Researcher: The target is a TlpA family protein disulfide reductase from a Flavobacteriales bacterium, with this sequence: MTRGRPAPELKVARWVDADGHPTGPQTFAQRKGLFKVVFCFQAWCQGCHSMGFPALKKLVEALQGEGRVSFLAIQTVFEGRAENTWEAMLKVQKEYGLGIPFGHDVAEEGEFPHTMIEFGTGGTPWFLLIDQQDRLVFGNFHLDTEKAIAFIRGTLEEPGA

The starting design is a 63-residue minibinder: DKKLKELFEEYKKNYDESQSEFAIYGVFLEKAAKEGIISKEEERKKYEEAQAEAYKKHKFNNF

The two are predicted to dock like this:
């Protein structure tokens, strides 16, 4: 069954790996056949800390051990540039200790980060779910973690997963 | 605030309607604070209020 729409490729140039070491660009092509969860945030964003990361933590705890679900966090900087720095992103990664890569997607003043444009994100926090066929099947400020976990697990049991 | 609202409506014309109004407002607030139209404290407060509203608007999604 076809659902969602074809997802664009990630075009975030600057990344750290799960341990906070600089690494090359992270892409869906590198994650072919995996379910992808992408969380968009900004370091100064109160809603990201109070609601977004707690929800992401629940998803990671439930699904990372499965091996067929990949998690990425991206700082999509569209405002607050003095505060939403690369260094601030590194501190956030360390603070939450989720063991997932973090990317830094910074727009010039008055413009939007590539991720926000290509995926139509509304701001931060934002969750993107991309299935095993690289289809974007969910995008929203909020998700019900129990329902999201059940949905993702269901996709792992489908033919061709 | 009526003046700020009018400024935002004019500023918004620089952006595609498909782009998030909340995100455009965030960019606008940053610019307004740099120009001294609002304080940095007001920038952050107004941004957080708008974020809370955007969150409520989207909470009835399928997840």
């Amino acid at each position: 069954m076809t659902r969602g729409r074809p997802a664009p490729e990630l075009k975030v140039a600057r990344w750290v790996d799960a341990d906070g070491h600089p690494t090359g660009p992270q892409t869906f092509a590198q994650r072919k056949g995996l379910f992808k969860v992408v969380f968009c945030f900004q370091a100064w964003c109160q809603g990201c800390h109070s609601m977004g990361f707690p929800a992401l933590k629940k998803l990671v705890e439930a699904l990372q051990g499965e091996g067929r679900v990949s998690f990425l966090a991206i700082q999509t900087v569209f405002e607050g540039r003095a505060e939403n720095t690369w260094e601030a992103m590194l501190k956030v990664q360390k603070e939450y200790g989720l063991g997932i890569p973090f990317g830094h997607d910074v727009a010039e003043e008055g413009e939007f980060p590539h991720t926000m444009i290509e995926f139509g994100t509304g701001g931060t926090p934002w969750f993107l779910l991309i299935d095993q066929q690289d289809r974007l099947v969910f995008g929203n400020f909020h998700l019900d973690t129990e329902k999201a976990i059940a949905f993702i697990r269901g996709t792992l049991e489908e033919p061709g997963a | 605030d009526k003046k700020l609202k009018e400024l935002f409506e004019e500023y918004k014309k620089n952006y595609d309607e498909s782009q998030s109004e909340f995100a455009i407002y965030g960019v606008f607030l940053e610019k307004a604070a740099k120009e001294g139209i609002i304080s940095k404290e007001e920038e952050r407060k107004k941004y957080e209020e708008a974020q809370a509203e955007a969150y409520k608007k989207h909470k009835f999604n399928n997840f």

How does it sit?

Modeller: Its second helix lies against target loops carrying F78 and F112, its third runs from target W44 to F141, and its last residue, F63, rests near target F138. Every structure and binding verdict here comes from computation, not experiment. Each variant is built on, and compared with, the best design so far, the incumbent.

Researcher: Binder I24 rests against target F112. What does I24->L do?

Modeller: The variant is predicted to bind more weakly. Leucine only grazes target F112, and binder Y15 loses that ring too, so isoleucine's branching probably fits better.

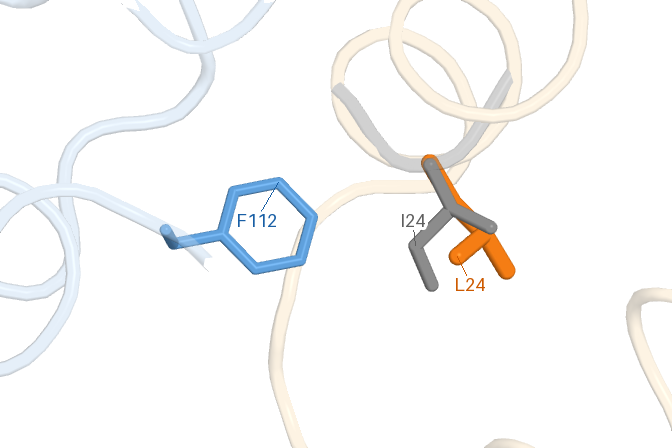
I24->L beside target F112, with the old side chain gray, the new one orange and target residues blue. The close-ups each come from a single predicted structure, whose polar contacts are dashed; the text counts only contacts that most of the models share.

Researcher: What about E30->D?

Modeller: Binder E30 touches target E79, hydrogen-bonds to the G80 and R81 backbone, and forms a salt bridge with R81. With aspartate, the design is predicted to bind more weakly. No reliable pose emerges, but the shorter side chain may not reach those partners.

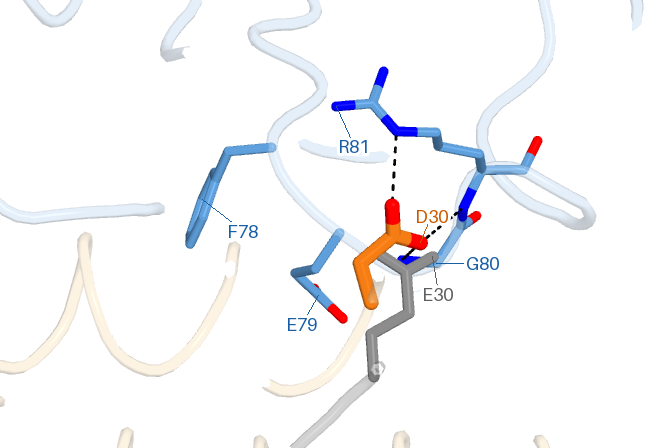
E30->D with target F78, E79, G80 and R81.

Researcher: Binder Q51, in the third helix, hydrogen-bonds to the backbone of target G47 and T124. And Q51->N?

Modeller: This is predicted to bind more tightly and becomes the incumbent. Asparagine keeps only the T124 bond, while binder Y47 and E48 gain contact with target W44 and Q46, respectively. A shorter amide may let the helix settle closer.

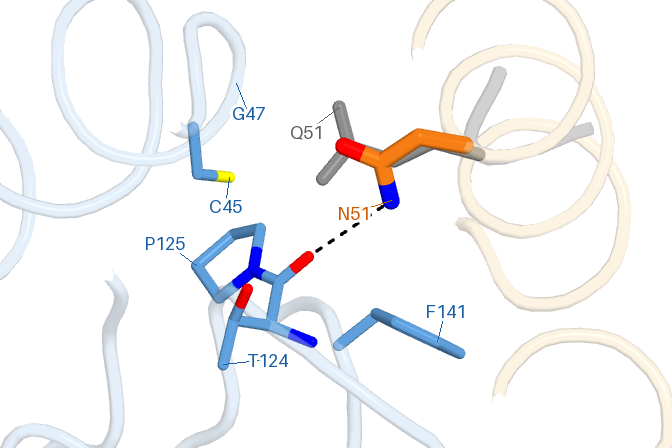
Q51->N with target C45, G47, T124, P125 and F141.

Researcher: Binder R44 lies against target W44 and hydrogen-bonds to its backbone. How does R44->T fare?

Modeller: It is predicted to bind far more weakly, and its placement is uncertain. Threonine is probably too short to supply either interaction.

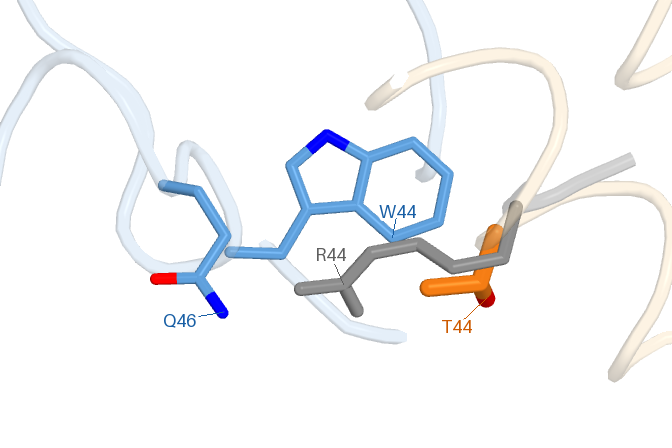
R44->T with target W44 and Q46.

Researcher: Binder F63 nestles among target L129, F138, K147, A148 and F151. What happens with F63->Y?

Modeller: The variant is predicted to bind much more weakly. Tyrosine retains only F138, and distant contacts go too, including binder Y47's hydrogen bond to target E79. This largely nonpolar patch likely accommodates a hydroxyl poorly.

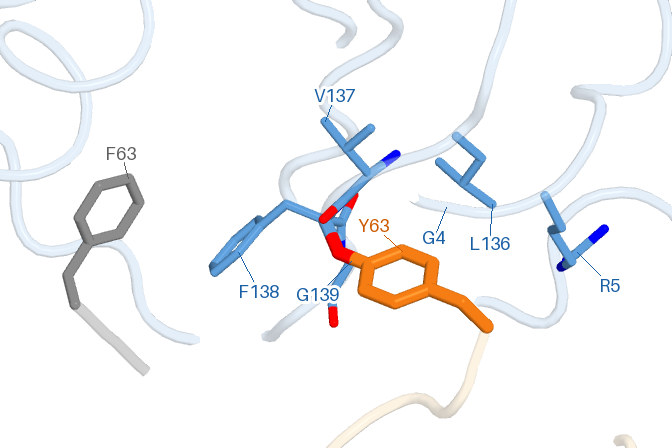
F63->Y, with the old binder laid onto the new pose, near target L136, V137, F138 and G139.

Researcher: What about Y15->F, R44->Y and F60->T together?

Modeller: Binder Y15 touches target G110 and F112 and bonds to the G110 backbone, binder R44 holds target W44, and binder F60 skims target H142. The combination is predicted to bind far more weakly. F15 keeps target F112, Y44 keeps target W44, and T60 meets target F138. Both backbone hydrogen bonds disappear, a plausible cost, though no single replacement can be blamed.

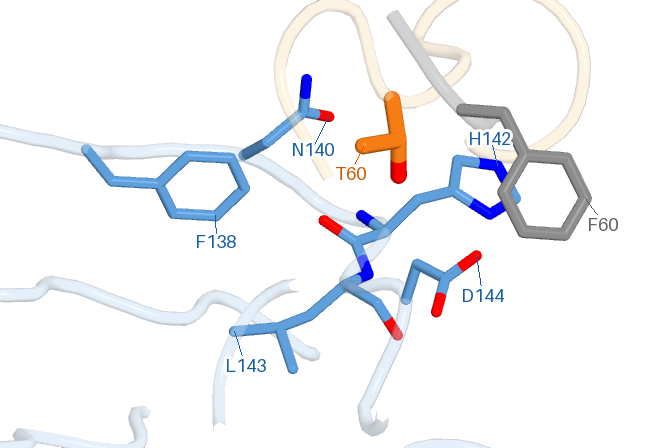
F60->T with target F138, N140, H142, L143 and D144.

Researcher: Binder A54 touches target F141. Does A54->V change anything?

Modeller: Predicted binding is about the same, so the incumbent stays. Valine also touches F141, while binder E48 loses target Q46. The extra bulk seems tolerated without benefit.

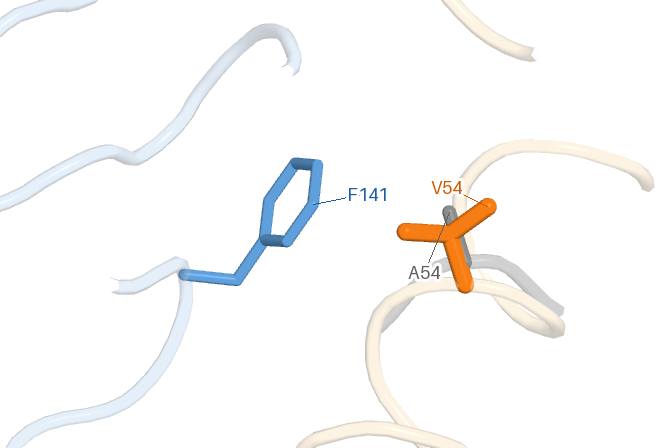
A54->V with target F141.

Researcher: Binder E30 pairs with target R81 but also sits near the like-charged target E109. What does E30->R do?

Modeller: That variant is predicted to bind far more weakly, with no dependable pose. Reversing the charge probably turns attraction to R81 into repulsion.

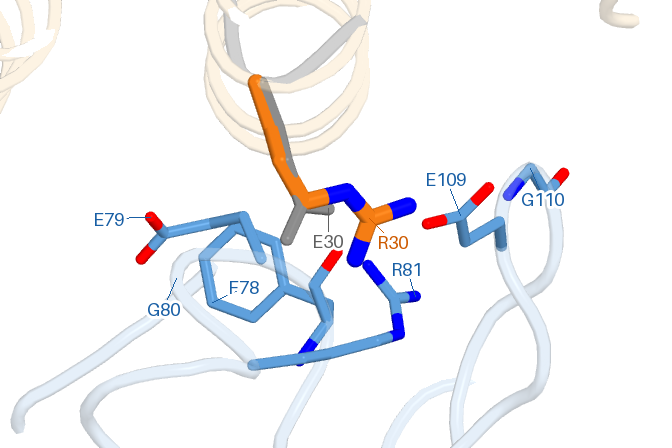
E30->R, laid onto the earlier design's pose, near target E79, R81 and E109.

Researcher: And Y55->F with N62->K and F63->W?

Modeller: Binder Y55 contacts target M51, F141 and H142, hydrogen-bonding to the last. Binder N62 brushes target F138, and F63 occupies its nonpolar patch. Together the replacements give a design predicted to bind much more weakly. It cannot be placed reliably; the lost hydroxyl or the larger terminal ring could matter, but their effects are not separated.

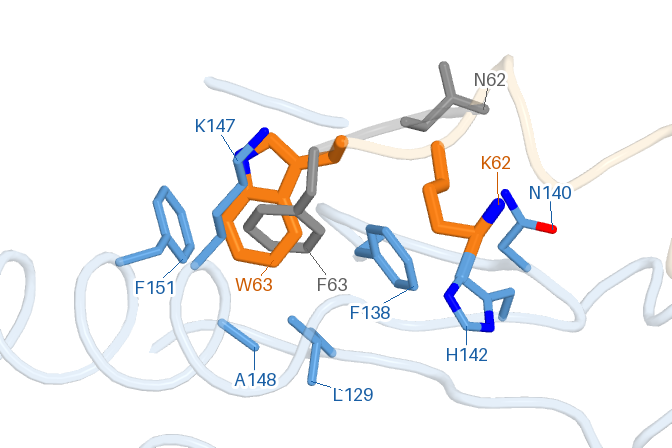
F63->W and N62->K near target L129, F138, H142 and F151.

Researcher: What about E30->Q, at the binder glutamate that bonds to target G80 and R81?

Modeller: It is predicted to bind far more weakly, and its pose is unresolved. Glutamine keeps the length without the charge, whereas aspartate keeps the charge without the length. The position appears to need both, especially the charge.

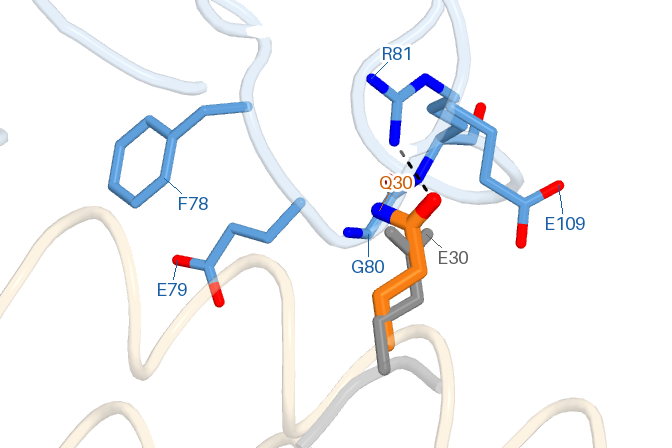
E30->Q with target F78, E79, G80, R81 and E109.

Researcher: Binder E48 leans on target Q46. How does E48->Y fare?

Modeller: The prediction is that it binds much more weakly. There is no trustworthy pose, so contacts cannot explain why.

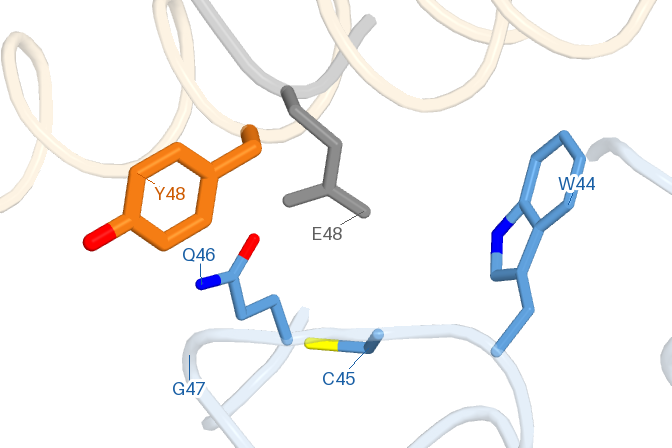
E48->Y with target W44, C45, Q46 and G47.

Researcher: What happens with F22->V, K40->R and F63->W?

Modeller: Binder F22 touches target G123, binder K40 forms a salt bridge with target E83, and F63 sits in the patch around target F138. This variant is predicted to bind far more weakly, with its position in doubt. Both combinations containing F63->W fare badly, which makes tryptophan suspect without isolating it.

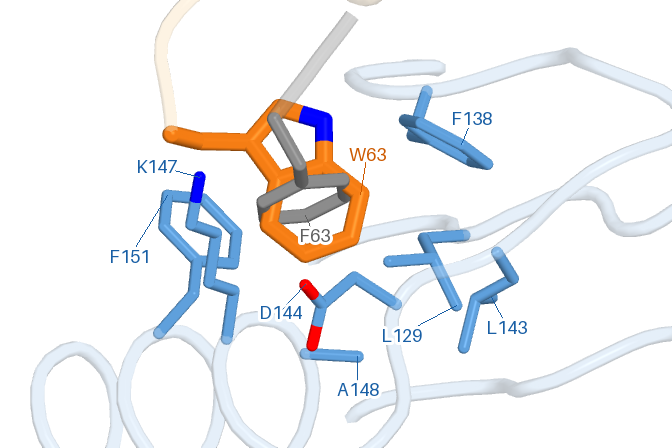
F63->W near target L129, F138, L143 and F151.

Researcher: Binder E43 touches target W44 and lies close to target E79. What does E43->R do?

Modeller: It is predicted to bind more tightly and joins Q51->N in the incumbent. Arginine keeps the W44 contact and forms salt bridges with target E79 and E83. Exchanging repulsion for attraction at this acidic loop is the likely reason.

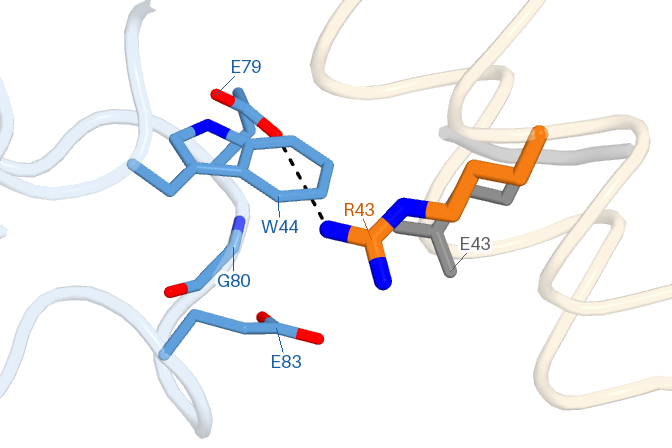
E43->R with target W44, E79, G80 and E83.

Researcher: And V27->I, E48->D and H58->G together?

Modeller: Binder V27 touches target F78 and F112, binder E48 touches target Q46 and bonds to its backbone, and binder H58 lies against target N140 and F141. The variant is predicted to bind more tightly, so all three carry forward. I27 adds contact with target G110, D48 scarcely reaches Q46, and the G58 backbone hydrogen-bonds to N140. Meanwhile, binder E30 loses its bond to the target R81 backbone and nears the acidic E79 and E83, and binder Y47 loses target F78. Fuller packing or the new bond may outweigh those costs, but the credit belongs to the set.

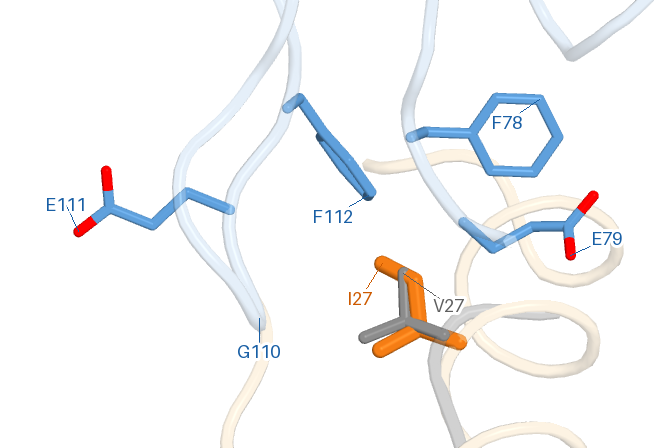
V27->I with target F78, E79, G110, E111 and F112.

Researcher: Binder Q19, in a loop, rests on target F112. What about Q19->Y?

Modeller: With tyrosine, the design is predicted to bind more weakly. It still touches F112, but binder I27 loses target G110, so the ring may disturb neighbouring packing.

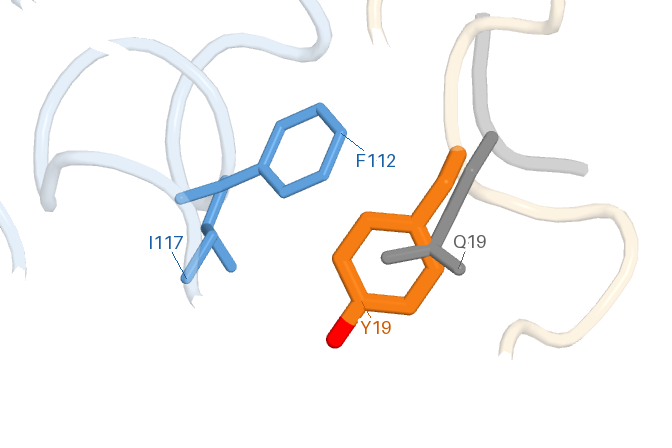
Q19->Y with target F112 and I117.

Researcher: Binder Y55 now contacts target M51, P125, F141 and H142. How does Y55->S fare?

Modeller: It is predicted to bind far more weakly. Serine makes only glancing contact with M51 and H142, probably leaving the ring's space unfilled.

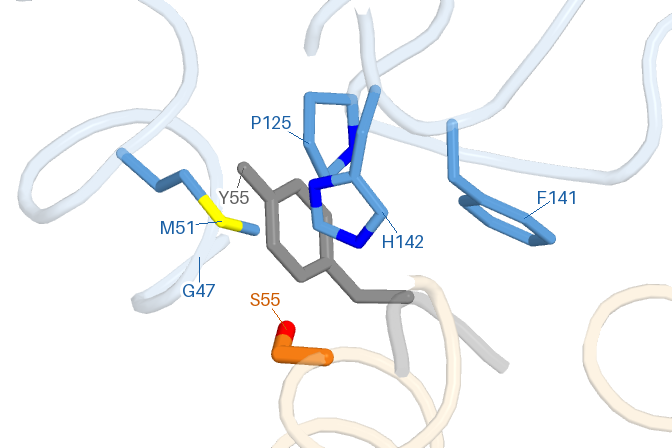
Y55->S with target G47, M51, P125, F141 and H142.

Researcher: Binder A23 sits against target F78 and F112. What does A23->L do?

Modeller: This variant is predicted to bind much more weakly. Leucine keeps both and adds target M116 and G122, with some gains elsewhere. However, binder Q19 loses target F112, and binder S20 loses its packing and backbone hydrogen bond with target G122. The bulk likely wedges that binder loop away.

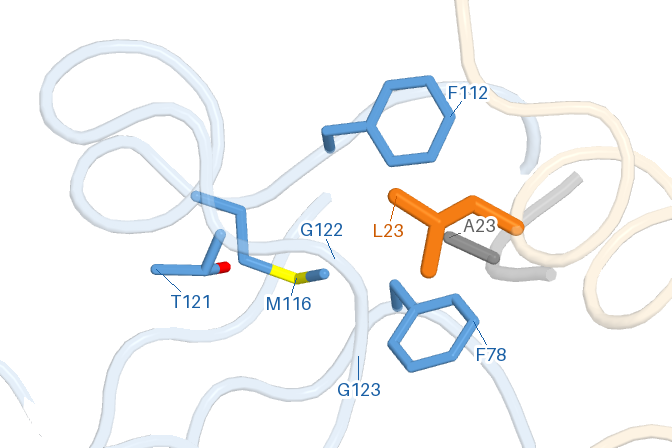
A23->L with target F78, F112, M116, T121, G122 and G123.

Researcher: Which design comes out best overall?

Modeller: The incumbent carrying V27->I, E43->R, E48->D, Q51->N and H58->G. It is predicted to bind far more tightly than the start, with a confidently modelled interface. Its sequence is: DKKLKELFEEYKKNYDESQSEFAIYGIFLEKAAKEGIISKEERRKKYDEANAEAYKKGKFNNF

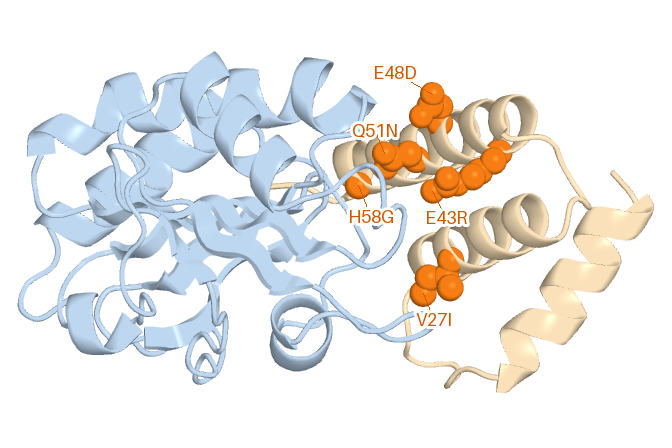
The final complex, with the target pale blue, the binder pale orange and side chains that differ from the start as orange spheres.

Researcher: What does this target want from a binder?

Modeller: The predictions favor matching the charges along one target loop: binder glutamate at 30 for target R81, and binder arginine at 43 for target E79 and E83. They favor hydrogen bonds to the target backbone, from binder R44 to W44 and binder N51 to T124, and probably from binder Y15 to G110 and binder S20 to G122.

For packing, they favor binder Y55 against target M51 and H142, and binder F63 in the nonpolar patch around target F138. Near target F112, the binder does best with a small alanine at 23 and isoleucine at 24. Binder I27, D48 and G58 are supported only as a group, while position 54 accepts alanine or valine.

The predictions argue against shortening, neutralizing or reversing binder E30, shrinking R44 or Y55, placing leucine at 23 or 24, and placing tyrosine at 19, 48 or 63.